The starting design was a 71-residue helical minibinder, modelled with its second helix lying across the target, large ribosomal subunit protein uL11.

Target sequence: MAEITVSLLVEGGKASGGPPLATSIGPLGINVNAIVKEINDKTKDFAGVTVPVKVIVNKENKSYKIEIGMPAVASLIKKEIGIEKGAKAEPGQKPAPAGDISFDKVVKIAKIKLDSTNTTDLKSAVLSVLGTCLSVGVTCDGQDPKVIIKKVKKGEYDAQIK

Starting design: SRFRRAFLRIVERADRLYPGEPDIAMLEIVAAVDELLIELAGEGYSEEDLAYYDRYMDERYGKEWRKYRPQ

Folding the sequences together gives this model.
């Protein structure tokens, strides 16, 4: 099979025609600008978010395919609440949270995650996003995500998960 | 390997933060590993590293954890 794969990370909507695309694909006589445009079209909804992208090229017929990977969930959370990094603890003190995300935004991010994978269960996707809130130190509706996770598992948020 | 060392640090941190709460620890581990895999995209991990991760989590949590793993 005469296929090559060029893997890159792009900020949504802001792919460029530089390396690695120009150096790997340009010599094959394939229009790099067309590839950049398609990447940007496919990632335009992810502005401010880092998205993994694969460009798969068939050298025999000069065709290509563009695969958009899963956006980083931590990046989506940080974008929704406007922070750069997670919480930091002071010595001898309980750390202040890095920020707070509303539950409806958790569901919004969960839907993006669900659309990007084989995951068939929005509730499981919600729990996964809350797991990321634990990892980055972000509260949900002013509460520790652990508390919200337990409530979700009990079904207390089922009306809001749709 | 670099992945395995980072993965084991993630597990140790989760276990320390959530003793007696394996479902909470598991969710945090899966989330942190997903972010690690994105950070290491390309040549930063191998199929053997992924098999190690899958086997470790299967043995510890059963197959239930896989519904939170996006592929």
């Amino acid at each position: 099979m005469a296929e090559i794969t060029v893997s890159l990370l792009v900020e949504g909507g802001k792919a460029s025609g530089g390396p690695p695309l120009a150096t790997s694909i340009g010599p094959l006589g394939i229009n790099v600008n067309a590839i950049v445009k398609e990447i940007n079209d496919k990632t335009k909804d992810f502005a401010g978010v880092t998205v993994p992208v694969k460009v798969i090229v068939n050298k025999e017929n000069k065709s290509y395919k563009i695969e958009i990977g899963m956006p980083a969930v931590a990046s989506l959370i940080k974008k929704e609440i406007g922070i750069e990094k997670g919480a930091k603890a002071e010595p001898g003190q309980k750390p202040a949270p890095a920020g707070d995300i509303s539950f409806d935004k958790v569901v919004k991010i969960a839907k993006i995650k669900l659309d990007s994978t084989n995951t068939t269960d929005l509730k499981s996707a919600v729990l996964s996003v809350l797991g990321t809130c634990l990892s980055v130190g972000v509260t949900c509706d002013g509460q520790d995500p652990k508390v919200i996770i337990k409530k979700v598992k009990k079904g207390e948020y089922d009306a809001q998960i749709k | 390997s670099r992945f395995r060392r980072a993965f084991l640090r993630i597990v140790e941190r989760a276990d320390r933060l959530y003793p007696g709460e394996p479902d909470i620890a598991m969710l945090e581990i899966v989330a942190a590993v997903d972010e690690l895999l994105i950070e290491l995209a390309g040549e930063g991990y191998s199929e053997e590293d992924l098999a190690y991760y899958d086997r470790y989590m299967d043995e510890r949590y059963g197959k239930e954890w896989r519904k939170y793993r996006p592929q």

Along that helix, the binder's I24, L27, E28 and A31 rested against a mostly helical surface that included the target's L127, G131, L134 and I149. At one end, the binder's E21 and D23 paired with target lysines, and at the other its E35 and I38 met the target's A72 to A74. The binder's Y18 and Y68 flanked this strip. All structures and binding effects described here were computed, and none was measured.

Trial 1 swapped E to K at position 21, a binder loop residue that formed salt bridges with the target's K146 and K150. Once the lysine was introduced, the predicted interaction weakened sharply. The model could not place the variant reliably, but a positive charge facing two lysines probably turned attraction into repulsion.

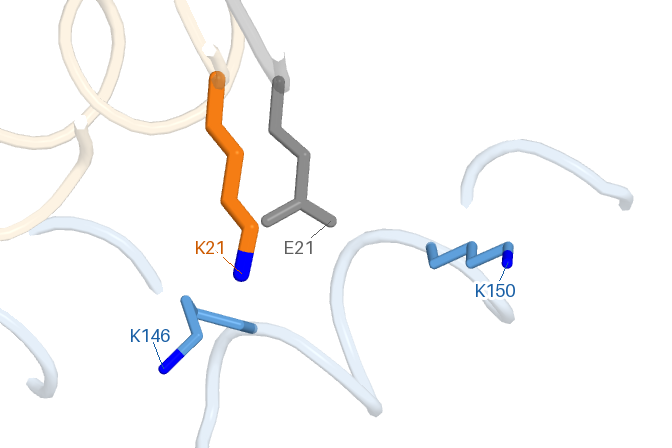
E to K at position 21 beside target K146 and K150, with the old side chain gray, the new one orange and target residues blue. These views use one predicted model apiece and draw its polar contacts as dashes; the discussion ignores those that don't recur across predictions.

Trial 2 combined E to V at position 35 with Y to I at position 68. The glutamate had hydrogen-bonded to the backbone of target V73 and A74, and the tyrosine had leaned on target S124 and L127. Against the incumbent, meaning the best design so far, the prediction came out far worse. No dependable arrangement emerged. Losing either the hydrogen bonds or the broad ring could have been responsible.

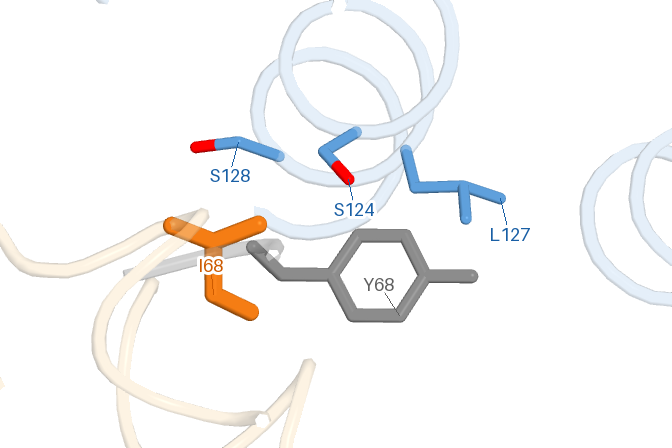
Y to I at position 68, with target S124, L127 and S128.

Trial 3 changed E to I at position 21, replacing the partner of target K146 and K150 with a neutral residue. For this variant, binding probably deteriorated a great deal, and its placement was uncertain. Isoleucine brought no repelling charge, so losing the salt bridges seemed costly in itself.

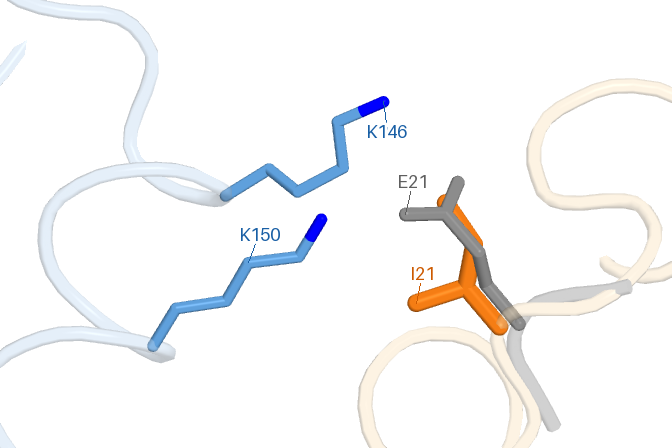
E to I at position 21, overlaid on the earlier design's pose near target K146 and K150.

Trial 4 made two swaps, E to F at position 21 and I to Q at position 24, where the isoleucine had lain against target K146 and I149. By the model's reckoning, this was a much weaker binder than the incumbent, with no trustworthy pose. Removing the acid again could have been enough, which left the glutamine's effect unknown.

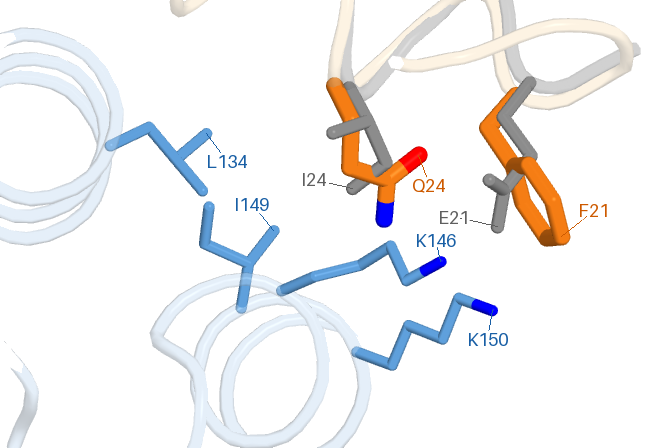
E to F at position 21 and I to Q at position 24, overlaid on the earlier pose near target K146, I149 and K150.

Trial 5 paired E to R at position 35, the backbone-bonding glutamate, with Q to I at position 71, which had only grazed target S116, T117 and N118. With both made, recognition was expected to deteriorate. The arginine touched target V136 instead, and the isoleucine found no lasting partner. Binder E28 gained a hydrogen bond to the target's S135 backbone and binder K67 settled against target S124, but these apparently did not offset the lost bonds at position 35.

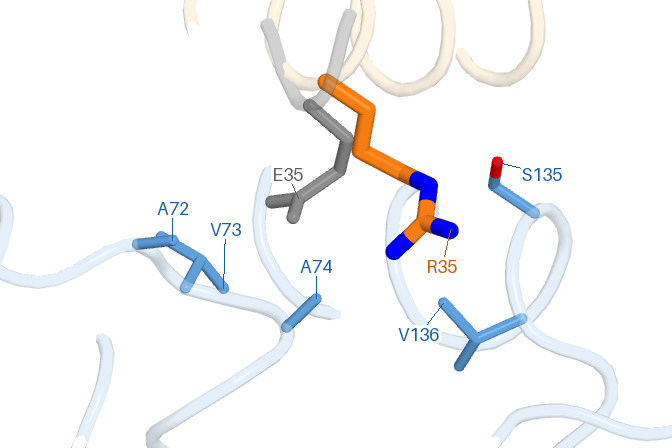
E to R at position 35, with target A72, V73, A74 and V136.

Trial 6 swapped A to Q at position 31, where the methyl group sat against target G131 and T132. The modelled interaction weakened drastically, and no convincing complex formed. Glycine lets a neighbouring helix approach very closely, so there was probably no room for glutamine.

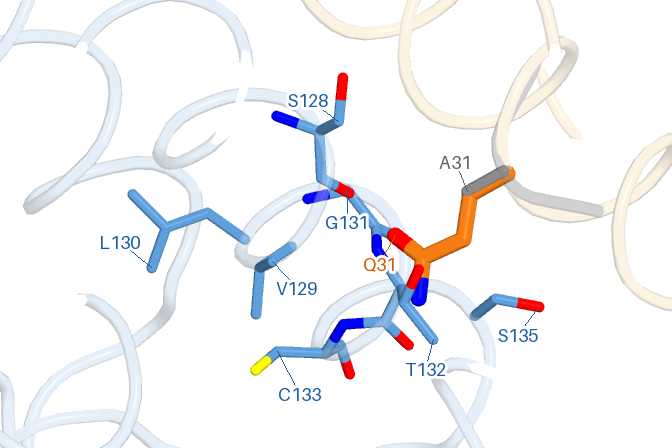
A to Q at position 31, overlaid on the earlier pose near target G131 and T132.

Trial 7 changed D to Y at position 23, which had formed a salt bridge with target K153. Compared with the incumbent, the prediction was about equivalent, and the swap was not kept. The tyrosine lay against target I149 and K153, so nonpolar contact may have made up for the charge pair.

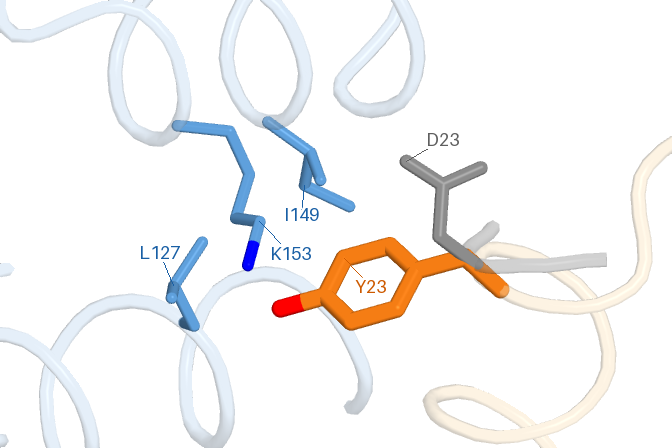
D to Y at position 23, with target I149 and K153.

Trial 8 combined L to F at position 27, which had nestled against target L127 and I149, with E to H at position 35, the partner of the target's V73 and A74 backbone. Predicted binding deteriorated severely, leaving the pose in doubt. The ring may have fitted the leucine's space poorly, or histidine may have failed to replace the acid.

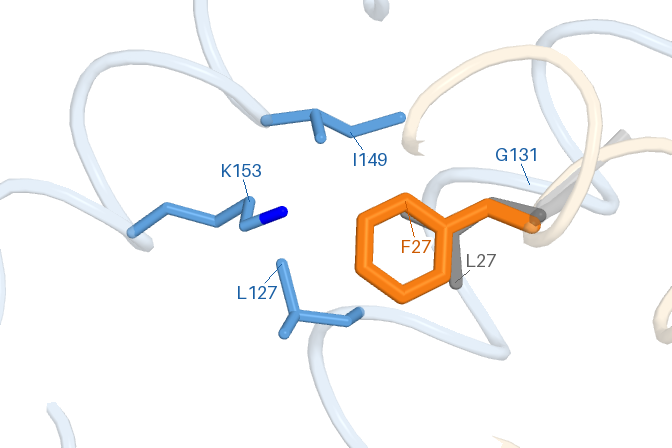
L to F at position 27, with target L127, G131 and I149.

Trial 9 brought E to D at position 35, at the same backbone site, and K to I at position 67, which had brushed target S124. The model rated this about as good a binder as the incumbent, which stayed in place. Aspartate preserved both backbone hydrogen bonds and touched target A72, while binder I38 picked up target P52 and the new isoleucine remained peripheral. A carboxylate suits exposed backbone NH groups, and apparently either length could reach.

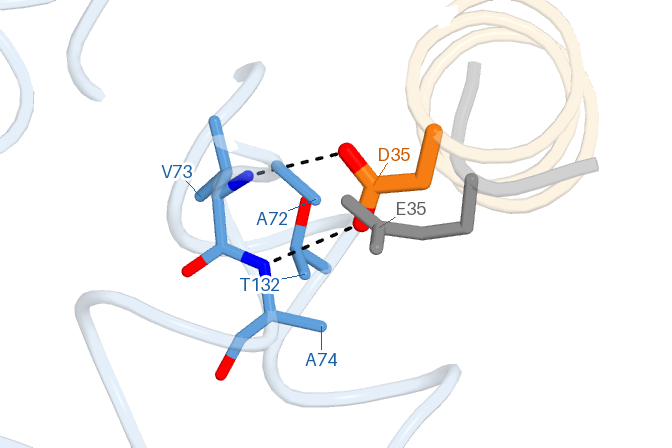
E to D at position 35, with target A72, V73 and A74.

Trial 10 joined D to N at position 23, the partner of target K153, with L to V at position 27, next to target L127 and I149. With these swaps, computed recognition fell steeply and the binder had no reliable placement. Since position 23 had already tolerated losing its charge, the shorter valine was the likelier cause, though it was not tested alone.

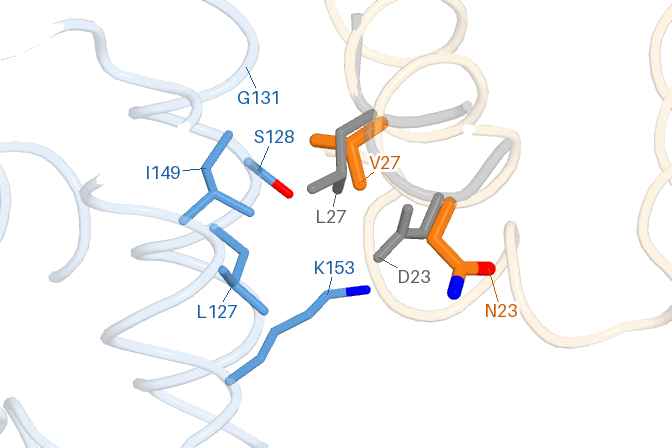
L to V at position 27 and D to N at position 23, overlaid on the earlier pose near target L127, I149 and K153.

Trial 11 swapped E to G at position 35, removing the side chain that bonded to target V73 and A74. Once glycine was in, the predicted interaction weakened. The position held no persistent contact. This single swap supported the value of the carboxylate, although glycine may also have loosened the binder's helix.

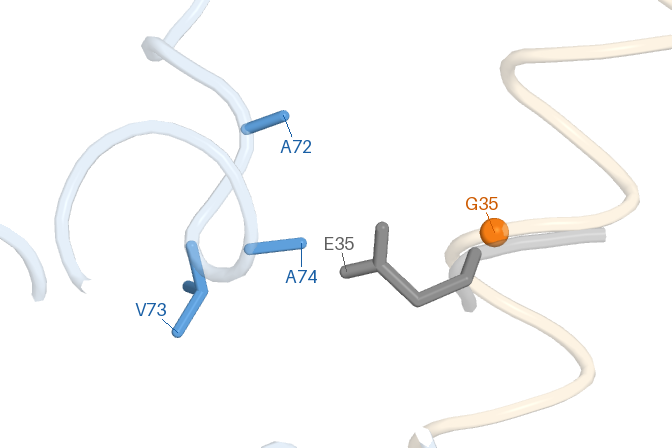
E to G at position 35, with target A72, V73 and A74.

Trial 12 changed L to N at position 27, the contact with target L127 and I149. Relative to the incumbent, the prediction was far worse, and the model settled on no clear pose. A polar amide was probably a poor match for those two hydrocarbon side chains.

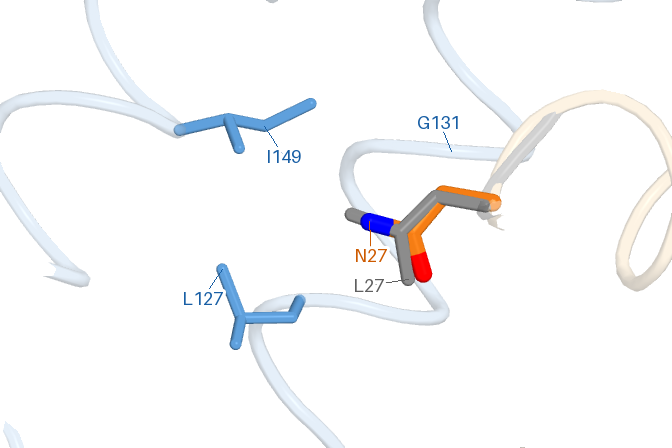
L to N at position 27, overlaid on the earlier pose near target L127 and I149.

Trial 13 swapped A to M at position 41, a binder loop residue with no regular target contact. For this variant, binding probably improved, and it became the incumbent. The methionine reached target S7, L8, L9 and P52. Its long, flexible side chain seemed to claim a largely nonpolar strand surface that alanine could not reach.

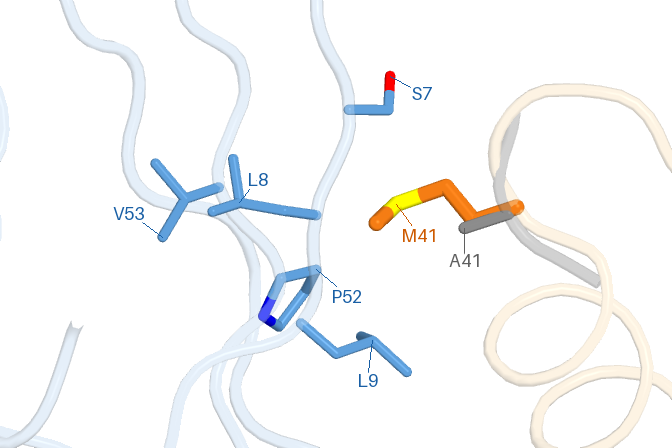
A to M at position 41, with target S7, L8, L9 and P52.

Trial 14, built on the M41 design, combined A to Y at position 31, facing target G131 and T132, with I to S at position 38, which now touched target L9 and A72. By the model's reckoning, it was a far weaker binder, with no credible pose. Crowding at position 31 would fit the glutamine result, but serine also gave up nonpolar contact.

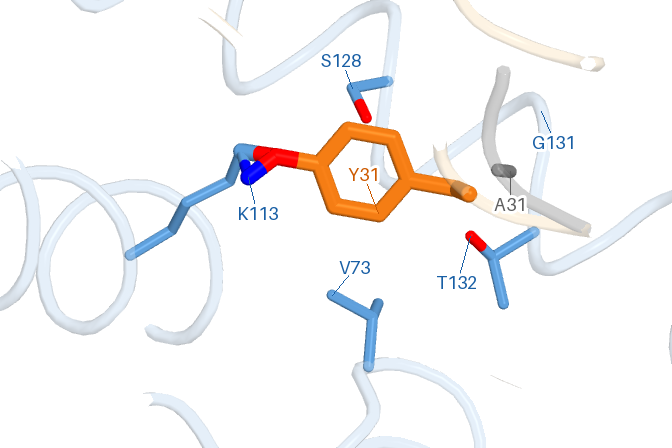
A to Y at position 31, with target G131 and T132.

Trial 15 paired E to M at position 28, which lay against target L134 and S135, with P to N at position 70, which had skimmed target K113 and T117. With both made, recognition was expected to improve, and both were carried forward. Methionine kept the same partners, asparagine hydrogen-bonded to target K113, and binder E35 added a contact with target A72. A greasier neighbour for the leucine and the new hydrogen bond were both plausible contributors.

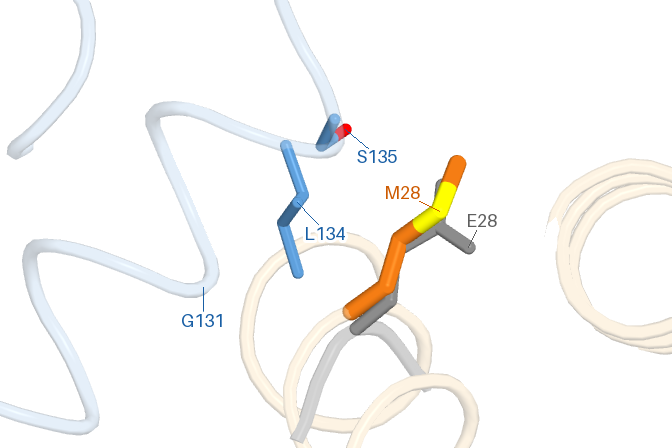
E to M at position 28, with target L134 and S135.

Trial 16 changed I to Y at position 24, beside target K146 and I149. The modelled interaction weakened. Tyrosine kept both partners, and the backbone of binder Y68 gained a hydrogen bond to target K113. However, binder E21 lost its close contact with target K146 and its salt bridge to K150, and binder E35 lost its bond to the target's A74 backbone. The bulky ring probably nudged the binder out of position.

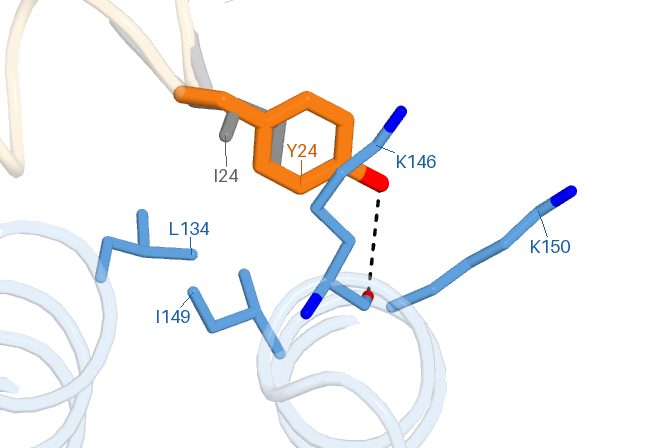
I to Y at position 24, with target K146, I149 and K150.

Trial 17 swapped L to Y at position 27, against target L127 and I149. Next to the incumbent, the prediction was worse. The tyrosine retained those contacts and added target K153, but binder Y68 came away from target S124 and L127 and lost a backbone hydrogen bond to S128. Extra bulk here seemingly displaced another part of the interface.

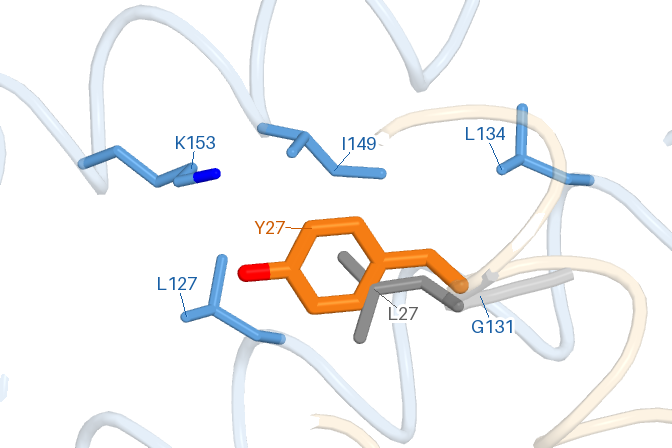
L to Y at position 27, with target L127, I149 and K153.

Trial 18 changed M to T at position 28, where methionine covered target L134 and S135. For this variant, binding probably deteriorated. Threonine touched only S135. Both glutamate and methionine had reached the leucine, which suggested that length mattered here.

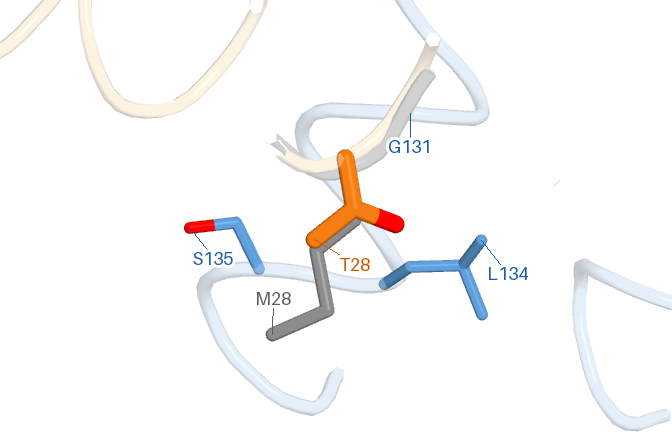
M to T at position 28, with target L134 and S135.

Trial 19 combined E to L at position 35, still bonded to the target's V73 and A74 backbone, with E to R at position 39, which had lightly touched target L9. The model judged it a weaker binder than the incumbent. Leucine only grazed target A72, and arginine made no sustained contact. The lost hydrogen bonds were the likelier cause, given the glycine result.

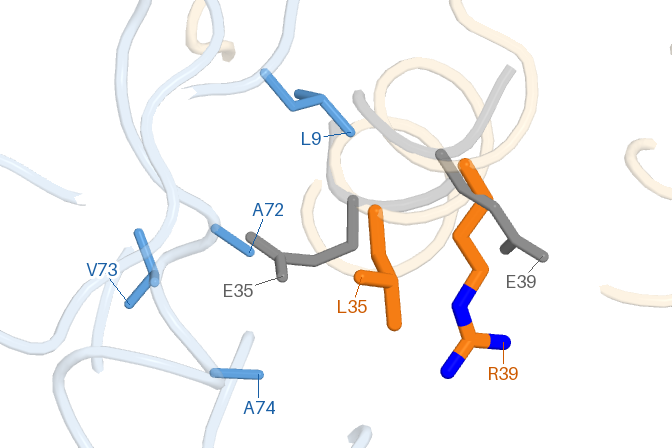
E to L at position 35 and E to R at position 39, with target L9, A72, V73 and A74.

The best design overall came from trial 15 and carried A to M at position 41, E to M at position 28 and P to N at position 70. It was predicted to bind far better than the start, with a confidently modelled interface that also included a hydrogen bond from binder R13 to the target's S135 backbone.

Final design: SRFRRAFLRIVERADRLYPGEPDIAMLMIVAAVDELLIELMGEGYSEEDLAYYDRYMDERYGKEWRKYRNQ

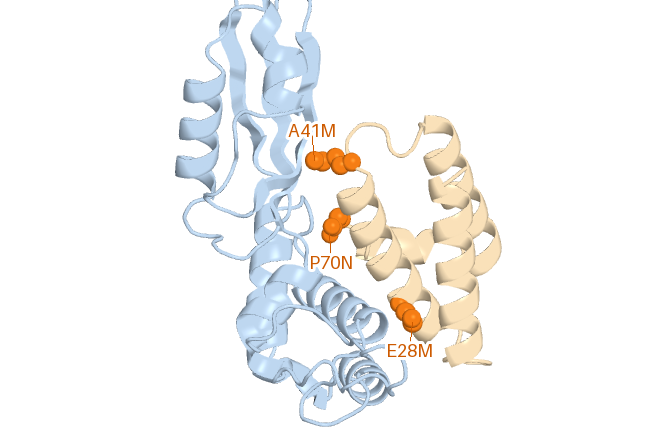
The whole final complex, with the target pale blue, the binder pale orange and side chains that differ from the start as orange spheres.

For this target, the predictions favored a snug nonpolar centre with an acid at each end. In the centre, that meant a small alanine at binder position 31 against target G131 and T132, leucine at 27 against L127 and I149, and isoleucine at 24. The acids were glutamate at binder position 21 for target K146 and K150, and glutamate or apparently aspartate at 35 for the V73 and A74 backbone. Position 23 was more forgiving and accepted tyrosine.

Around that core, the model preferred methionine at binder position 41 to reach the target's strands, and a long side chain at 28 to cover target L134. Asparagine at 70 helped only as part of a pair, as far as these trials could show, and binder I38 and Y68 held contacts but were never swapped alone. The predictions argued against removing either acid, enlarging position 31, putting tyrosine at 24, shortening 28, or making 27 aromatic, smaller or polar.